# Tuning a nanobody against a SAM domain-containing protein

The target, from a jawed-vertebrate SAM domain-containing protein: GTQSKETLRQNLLLWSVADVATYISAAGFPEQAVAFRTQEIDGKSLLLMQRSDVLTGLSIRLGPALKIYERHVKMLQRTHFLDEEDDL

The starting nanobody: QVQLVESGGGLVQPGGRLRLSCAASGFTSSIDVMQWYRQSPGTERELVAAIDIKNGDTDYGDSVKGRFTISRDNAKTTVYLEMNSLKPEDTATYYCSADSKNPEYWGRGTQVTVSS

Structure prediction before any mutation:
């Protein structure tokens, strides 16, 4: 089943390609999750992606790409770095 | 020097039409995406429309779908926002934004006021 965001924060560096694709699919983007899988985006890659990598680098439609980046990728990146700096 | 210059704002009655333009110049890297955002006093900036400059793919905010259309000129240096069926809720400063690899660039904004 789907893990909570809090449980997954400390494990983002360990996310496999399948974990990333599953997360994107569960967020409401099953078609775009295929692109993440095809480009072999694992948790480490996700942490390093810039806005333009998501918007134009994955060959996905612009609308979903904007939502995925703004709502999910930015949040995962921010949450990961907060966990490294704080216990909160 | 990189510049984004918006034009075409103004005062219009409800149900009216406006066309905004955003001209880009001074970019040394290709522009990937151009966007229109808007902001009313006391609110956060809201995405209105976006276009992939190279392939023409578009996206729209829910509140403007079906009423606004983003497009680009053949030279891919100017984007337009055709605004139809304008409502008082569309009153805002409209900002053009461009994504190149680094960093986001913003125009100064153009005011659109929809009022009786």
């Amino acid at each position: 089943g789907t893990q909570s965001k809090e449980t997954l924060r400390q494990n983002l560096l360990l996310w496999s390609v399948a974990d990333v694709a599953t997360y994107i699919s569960a967020a409401g983007f099953p078609e775009q999750a295929v692109a993440f899988r095809t480009q072999e985006i694992d948790g480490k890659s996700l942490l390093l992606m810039q806005r333009s990598d998501v918007l134009t680098g994955l060959s996905i439609r612009l609308g979903p790409a904007l939502k995925i980046y703004e709502r999910h990728v930015k949040m995962l990146q921010r949450t990961h770095f907060l966990d490294e700096e704080d216990d909160l | 020097q990189v510049q984004l210059v918006e034009s075409g704002g103004g005062l219009v009655q409800p149900g009216g039409r406006l066309r905004l333009s955003c001209a880009a110049s001074g970019f040394t890297s290709s522009i990937d995406v151009m966007q229109w955002y808007r902001q009313s006093p006391g609110t956060e900036r809201e995405l209105v429309a976006a276009i992939d400059i190279k392939n023409g793919d578009t996206d729209y905010g829910d509140s403007v779908k079906g009423r606004f259309t983003i497009s680009r000129d053949n030279a891919k240096t100017t984007v337009y926002l055709e605004m139809n069926s304008l409502k008082p809720e569309d009153t805002a400063t409209y900002y053009c934004s461009a994504d190149s690899k680094n960093p986001e660039y913003w125009g100064r904004g153009t005011q659109v006021t929809v009022s009786s």

The site is mostly helical, mixing the target's hydrophobic Leu55, Leu62 and Leu66 with charged residues such as Arg51 and, on a loop, Arg61.

All structures and binding effects here come from computation, not experiment. Each mutation is made in the parent, the best nanobody so far. Numbering runs sequentially along each chain, without an antibody scheme.

## 1. p.Val33Ala

True or false: p.Val33Ala is predicted to outperform the parent.

Result: False, it falls far short. In the binder's CDR1 loop, Val33 rests against target Leu55 and Leu62. Alanine yields no reliable binding pose, probably because it is too small to fill that space.

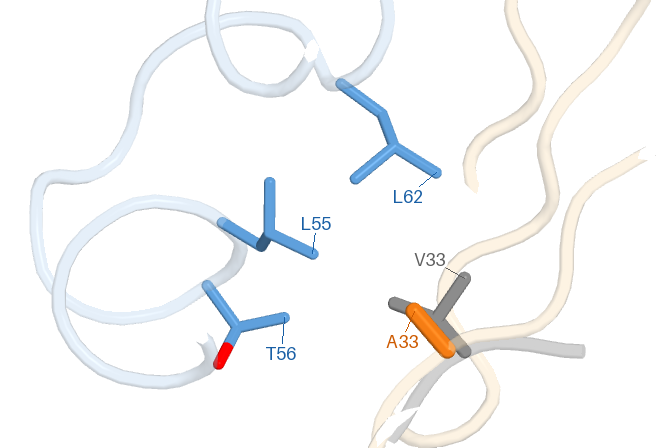
The p.Val33Ala mutation, old side chain gray and new orange, with target Leu55, Thr56 and Leu62 in blue. Throughout, dashed lines are the polar contacts of just the one model drawn; some don't hold up in repeat predictions, and the text doesn't count them.

## 2. p.Asp99Ser

How does p.Asp99Ser compare with the parent in predicted affinity?

Result: It is far weaker. The binder's Asp99, in CDR3, forms a salt bridge with target Arg51. Neutral serine leaves the pose uncertain, suggesting that this charge pair is an anchor.

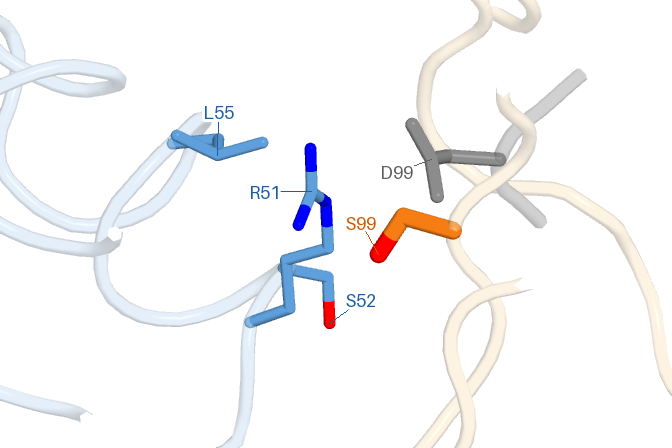
The p.Asp99Ser mutation with target Arg51, Ser52 and Leu55.

## 3. p.Asp59His

Would dropping p.Asp59His mean missing a better binder?

Result: No, predicted binding declines. Asp59, in CDR2, lies against target Gly63 and Leu66. The mutant has no convincing pose, perhaps reflecting histidine's bulk or the lost charge.

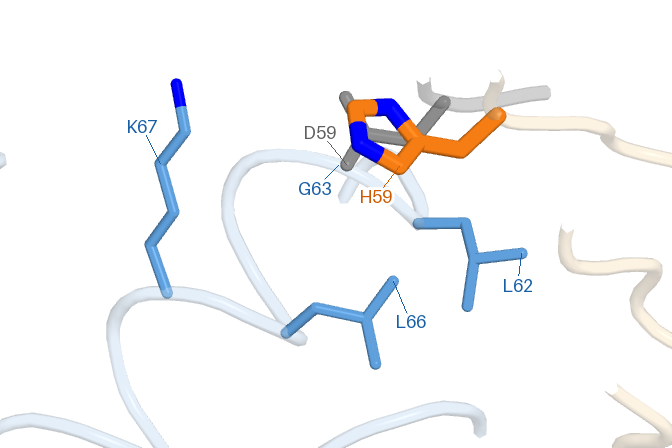
The p.Asp59His mutation with target Gly63, Leu66 and Lys67.

## 4. p.Asp57Asn

What is the expected affinity change for p.Asp57Asn?

Result: A large decrease. Asp57, in CDR2, makes a salt bridge to target Arg61, touches target Leu62 and hydrogen-bonds to its backbone. Similarly sized but neutral, asparagine gives no dependable pose, which points to the charge.

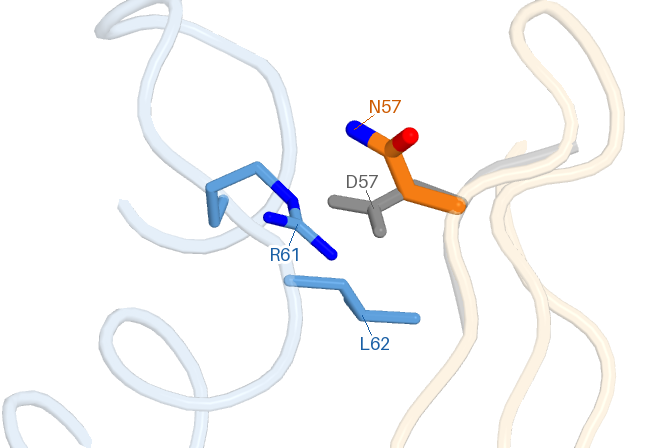
The p.Asp57Asn mutant overlaid on the parent's pose, with target Arg61 and Leu62.

## 5. p.Ala50Arg

True or false: p.Ala50Arg is predicted to bind better than the parent.

Result: False, far worse. Ala50, in CDR2, only grazes target Leu62 and Leu66. Arginine leaves the complex unresolved, plausibly by forcing bulk and charge against those leucines.

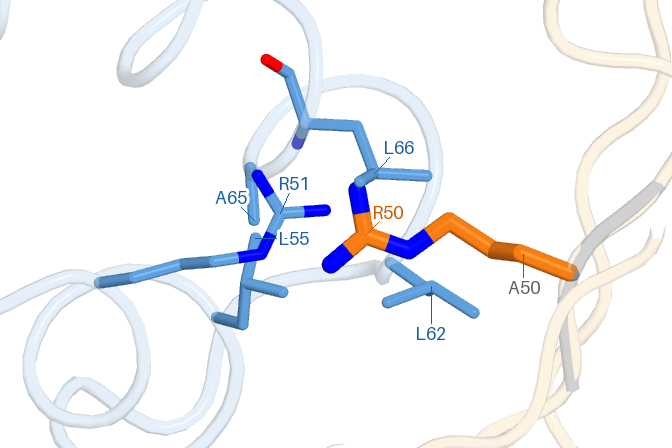
The p.Ala50Arg mutant overlaid on the parent's pose, with target Leu55, Leu62 and Leu66.

## 6. p.Val33Leu

How does the modelled affinity of p.Val33Leu compare with the parent's?

Result: It is far lower. Valine's fit against target Leu55 and Leu62 gives way to an uncertain pose. Since smaller alanine also loses, shape seems to matter alongside hydrophobicity.

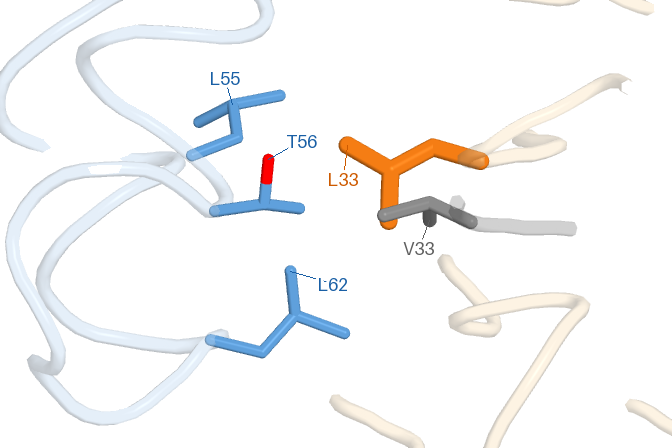
The p.Val33Leu mutation with target Leu55, Thr56 and Leu62.

## 7. p.Asp57Phe

Would skipping p.Asp57Phe cost us a better binder?

Result: No, predicted binding drops sharply. Phenylalanine's ring can replace neither the salt bridge to target Arg61 nor the hydrogen bond to target Leu62, which may explain why no clear pose emerges.

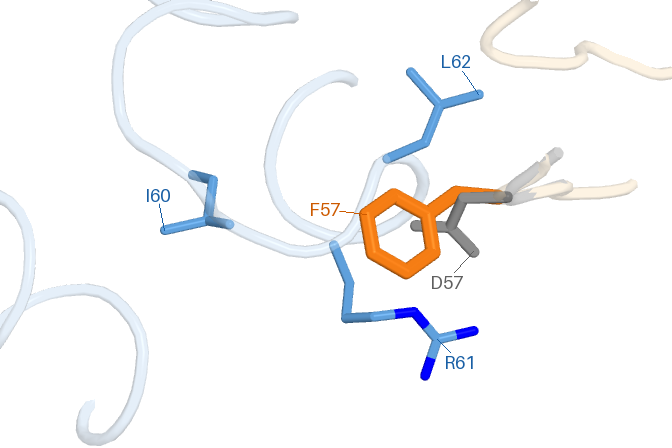
The p.Asp57Phe mutant overlaid on the parent's pose, with target Ile60, Arg61 and Leu62.

## 8. p.Asp32Leu

What affinity change is expected for p.Asp32Leu?

Result: An increase, and this mutant becomes the parent. At this CDR1 position, both side chains merely brush target Ser52 and Thr56, so the contacts do not explain the gain.

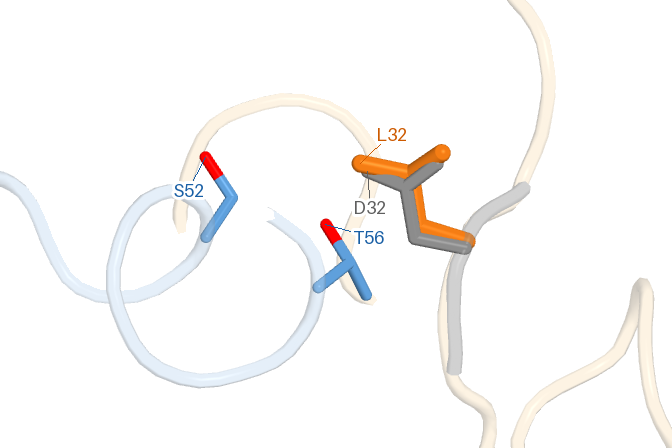
The p.Asp32Leu mutation with target Ser52 and Thr56.

## 9. p.Val33Ile

True or false: p.Val33Ile beats the new parent in predicted binding.

Result: False, it underperforms. Isoleucine keeps contact with target Leu55 but trades target Leu62 for Thr56. Even one extra carbon appears to disturb the fit.

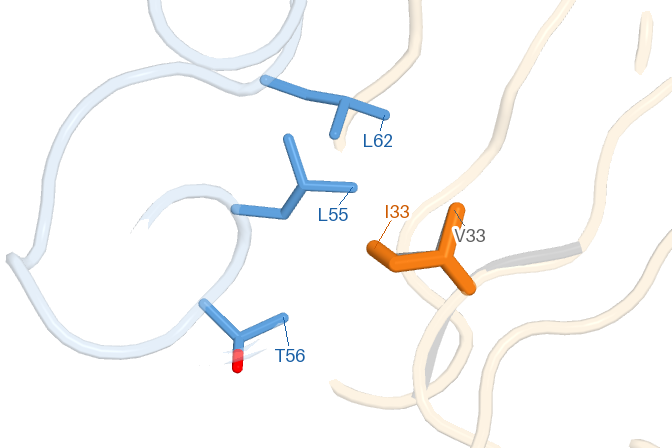
The p.Val33Ile mutation with target Leu55, Thr56 and Leu62.

## 10. p.Thr58Phe

How does p.Thr58Phe compare with the parent in computed affinity?

Result: It matches closely, and the parent stays. Threonine and phenylalanine alike only skim target Leu62, suggesting that this CDR2 side chain contributes little.

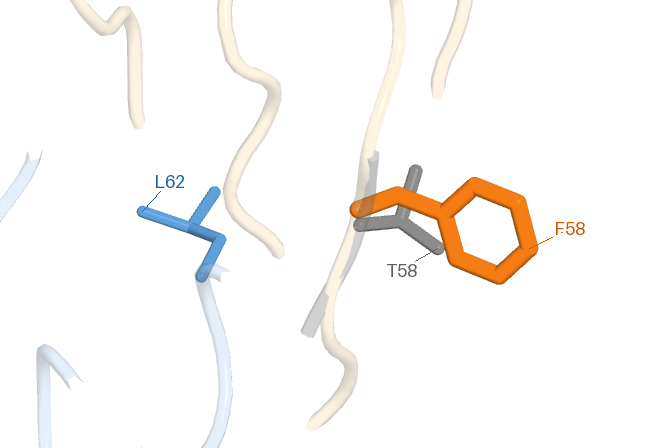
The p.Thr58Phe mutation with target Leu62.

## 11. p.Ala50Lys

Would discarding p.Ala50Lys mean losing a better binder?

Result: No, predicted binding is far weaker. Where alanine lightly touches target Leu62 and Leu66, lysine, like arginine, gives no trustworthy pose. Length, positive charge or both could be responsible.

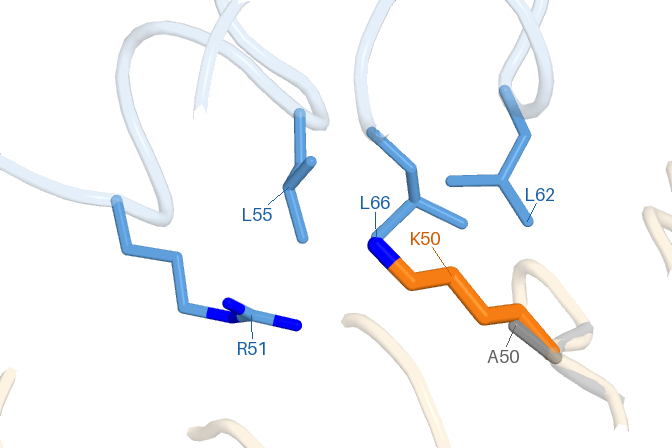
The p.Ala50Lys mutant overlaid on the parent's pose, with target Leu55, Leu62 and Leu66.

## 12. p.Asp57Ile

What is the expected affinity change for p.Asp57Ile?

Result: A decrease. The binder adopts a different pose, with isoleucine against target Leu62. That contact apparently cannot repay the lost salt bridge to target Arg61 and hydrogen bond to the Leu62 backbone.

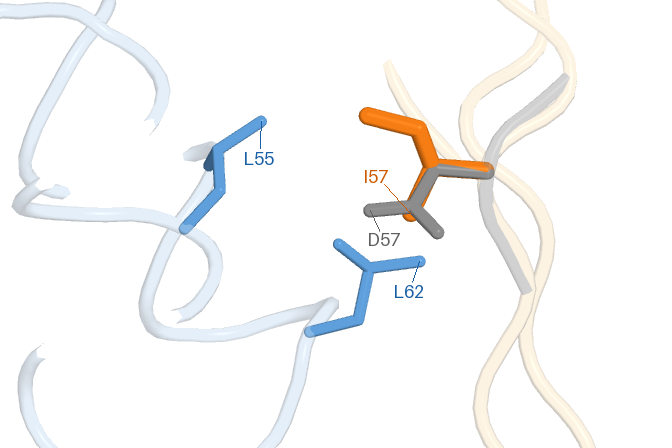
The parent overlaid on the p.Asp57Ile pose, with target Leu55 and Leu62.

## 13. p.Asp57Lys

True or false: p.Asp57Lys is predicted to outperform the parent.

Result: False, it does far worse. No reliable pose appears, and lysine probably repels target Arg61, which aspartate attracts. Every replacement tried here removes the negative charge, and every one loses.

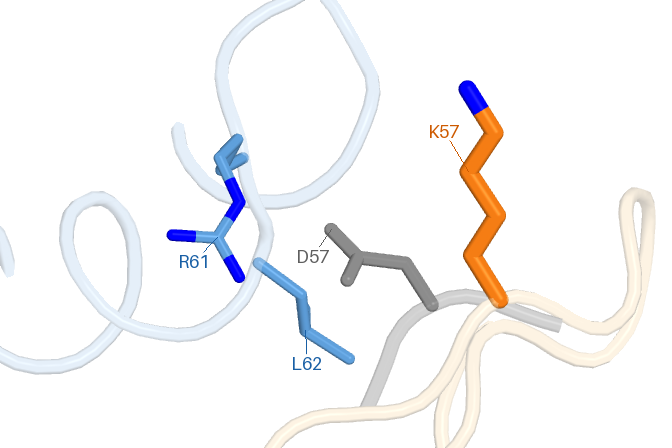
The p.Asp57Lys mutation with target Arg61 and Leu62.

## 14. p.Ser100Thr

How does p.Ser100Thr compare in predicted affinity?

Result: It outperforms the parent and is carried forward with p.Asp32Leu. Ser100, in CDR3, has no consistent target contact, while threonine just reaches target Ser52. So faint a touch hardly explains the improvement.

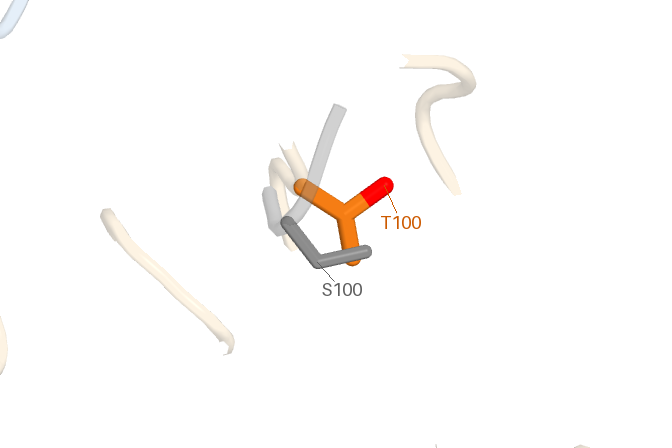
The p.Ser100Thr mutation, with no target residue near enough to draw.

## 15. p.Lys101Tyr

Would leaving out p.Lys101Tyr mean missing a better binder?

Result: No, modelled binding falls steeply. Lys101, in CDR3, makes a salt bridge to target Asp53 and a backbone hydrogen bond to target Ser52. Tyrosine leaves the pose in doubt, likely through losing the charge pair.

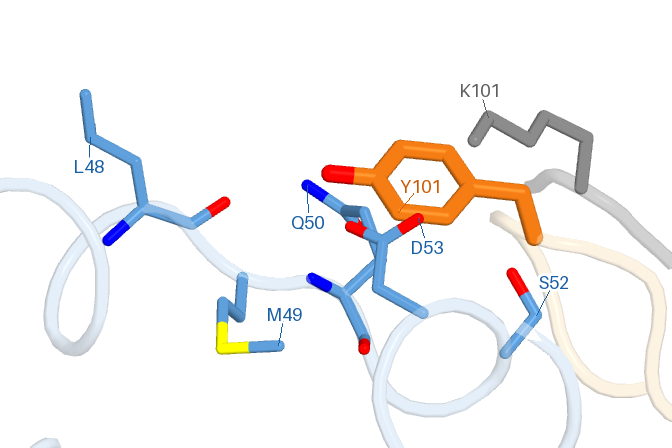
The p.Lys101Tyr mutant overlaid on the parent's pose, with target Gln50, Ser52 and Asp53.

## 16. p.Gln35Leu

What affinity change is expected for p.Gln35Leu?

Result: An increase, and the mutation is kept. Gln35, in CDR1, hydrogen-bonds to target Arg51, whereas leucine nestles against it. Elsewhere, binder Leu32 settles onto target Thr56, binder Tyr37 gains a hydrogen bond to target Glu70, and binder Glu44 gains a salt bridge to target Arg78. Binder Asp57 loses its hydrogen bond and packing with target Leu62. The benefit may come from this wider adjustment.

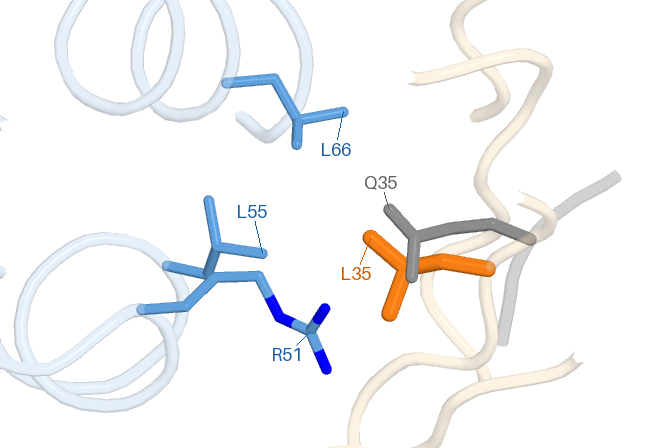
The p.Gln35Leu mutation with target Arg51, Leu55 and Leu66.

## What the target wants

The best design overall is p.Asp32Leu/p.Gln35Leu/p.Ser100Thr: QVQLVESGGGLVQPGGRLRLSCAASGFTSSILVMLWYRQSPGTERELVAAIDIKNGDTDYGDSVKGRFTISRDNAKTTVYLEMNSLKPEDTATYYCSADTKNPEYWGRGTQVTVSS

It is predicted to bind far better than the starting nanobody, with moderate confidence in the modelled interface.

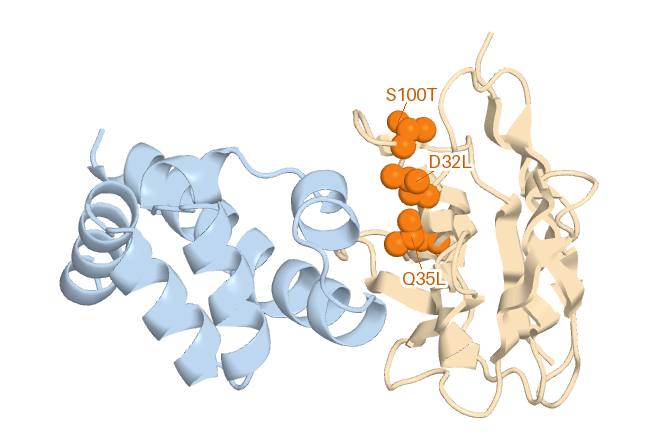
The final complex, target pale blue and binder pale orange, with the mutated side chains as orange spheres.

The predictions favor acidic binder residues facing the target's basic ones: Asp57 for target Arg61, Asp99 for target Arg51, and Asp59, which pairs with target Lys67 in the final model. The binder's Glu44, Asp62 and Glu104 add salt bridges untested by mutation, while its Lys101 is best retained.

Against the target's leucines, the predictions prefer compact side chains: valine at binder position 33 and alanine at 50. They also favor leucine at 32 and 35 and threonine at 100, while phenylalanine at 58 adds nothing. They argue against removing the negative charge at 57, 59 or 99, resizing Val33, or placing a long, positive side chain at 50.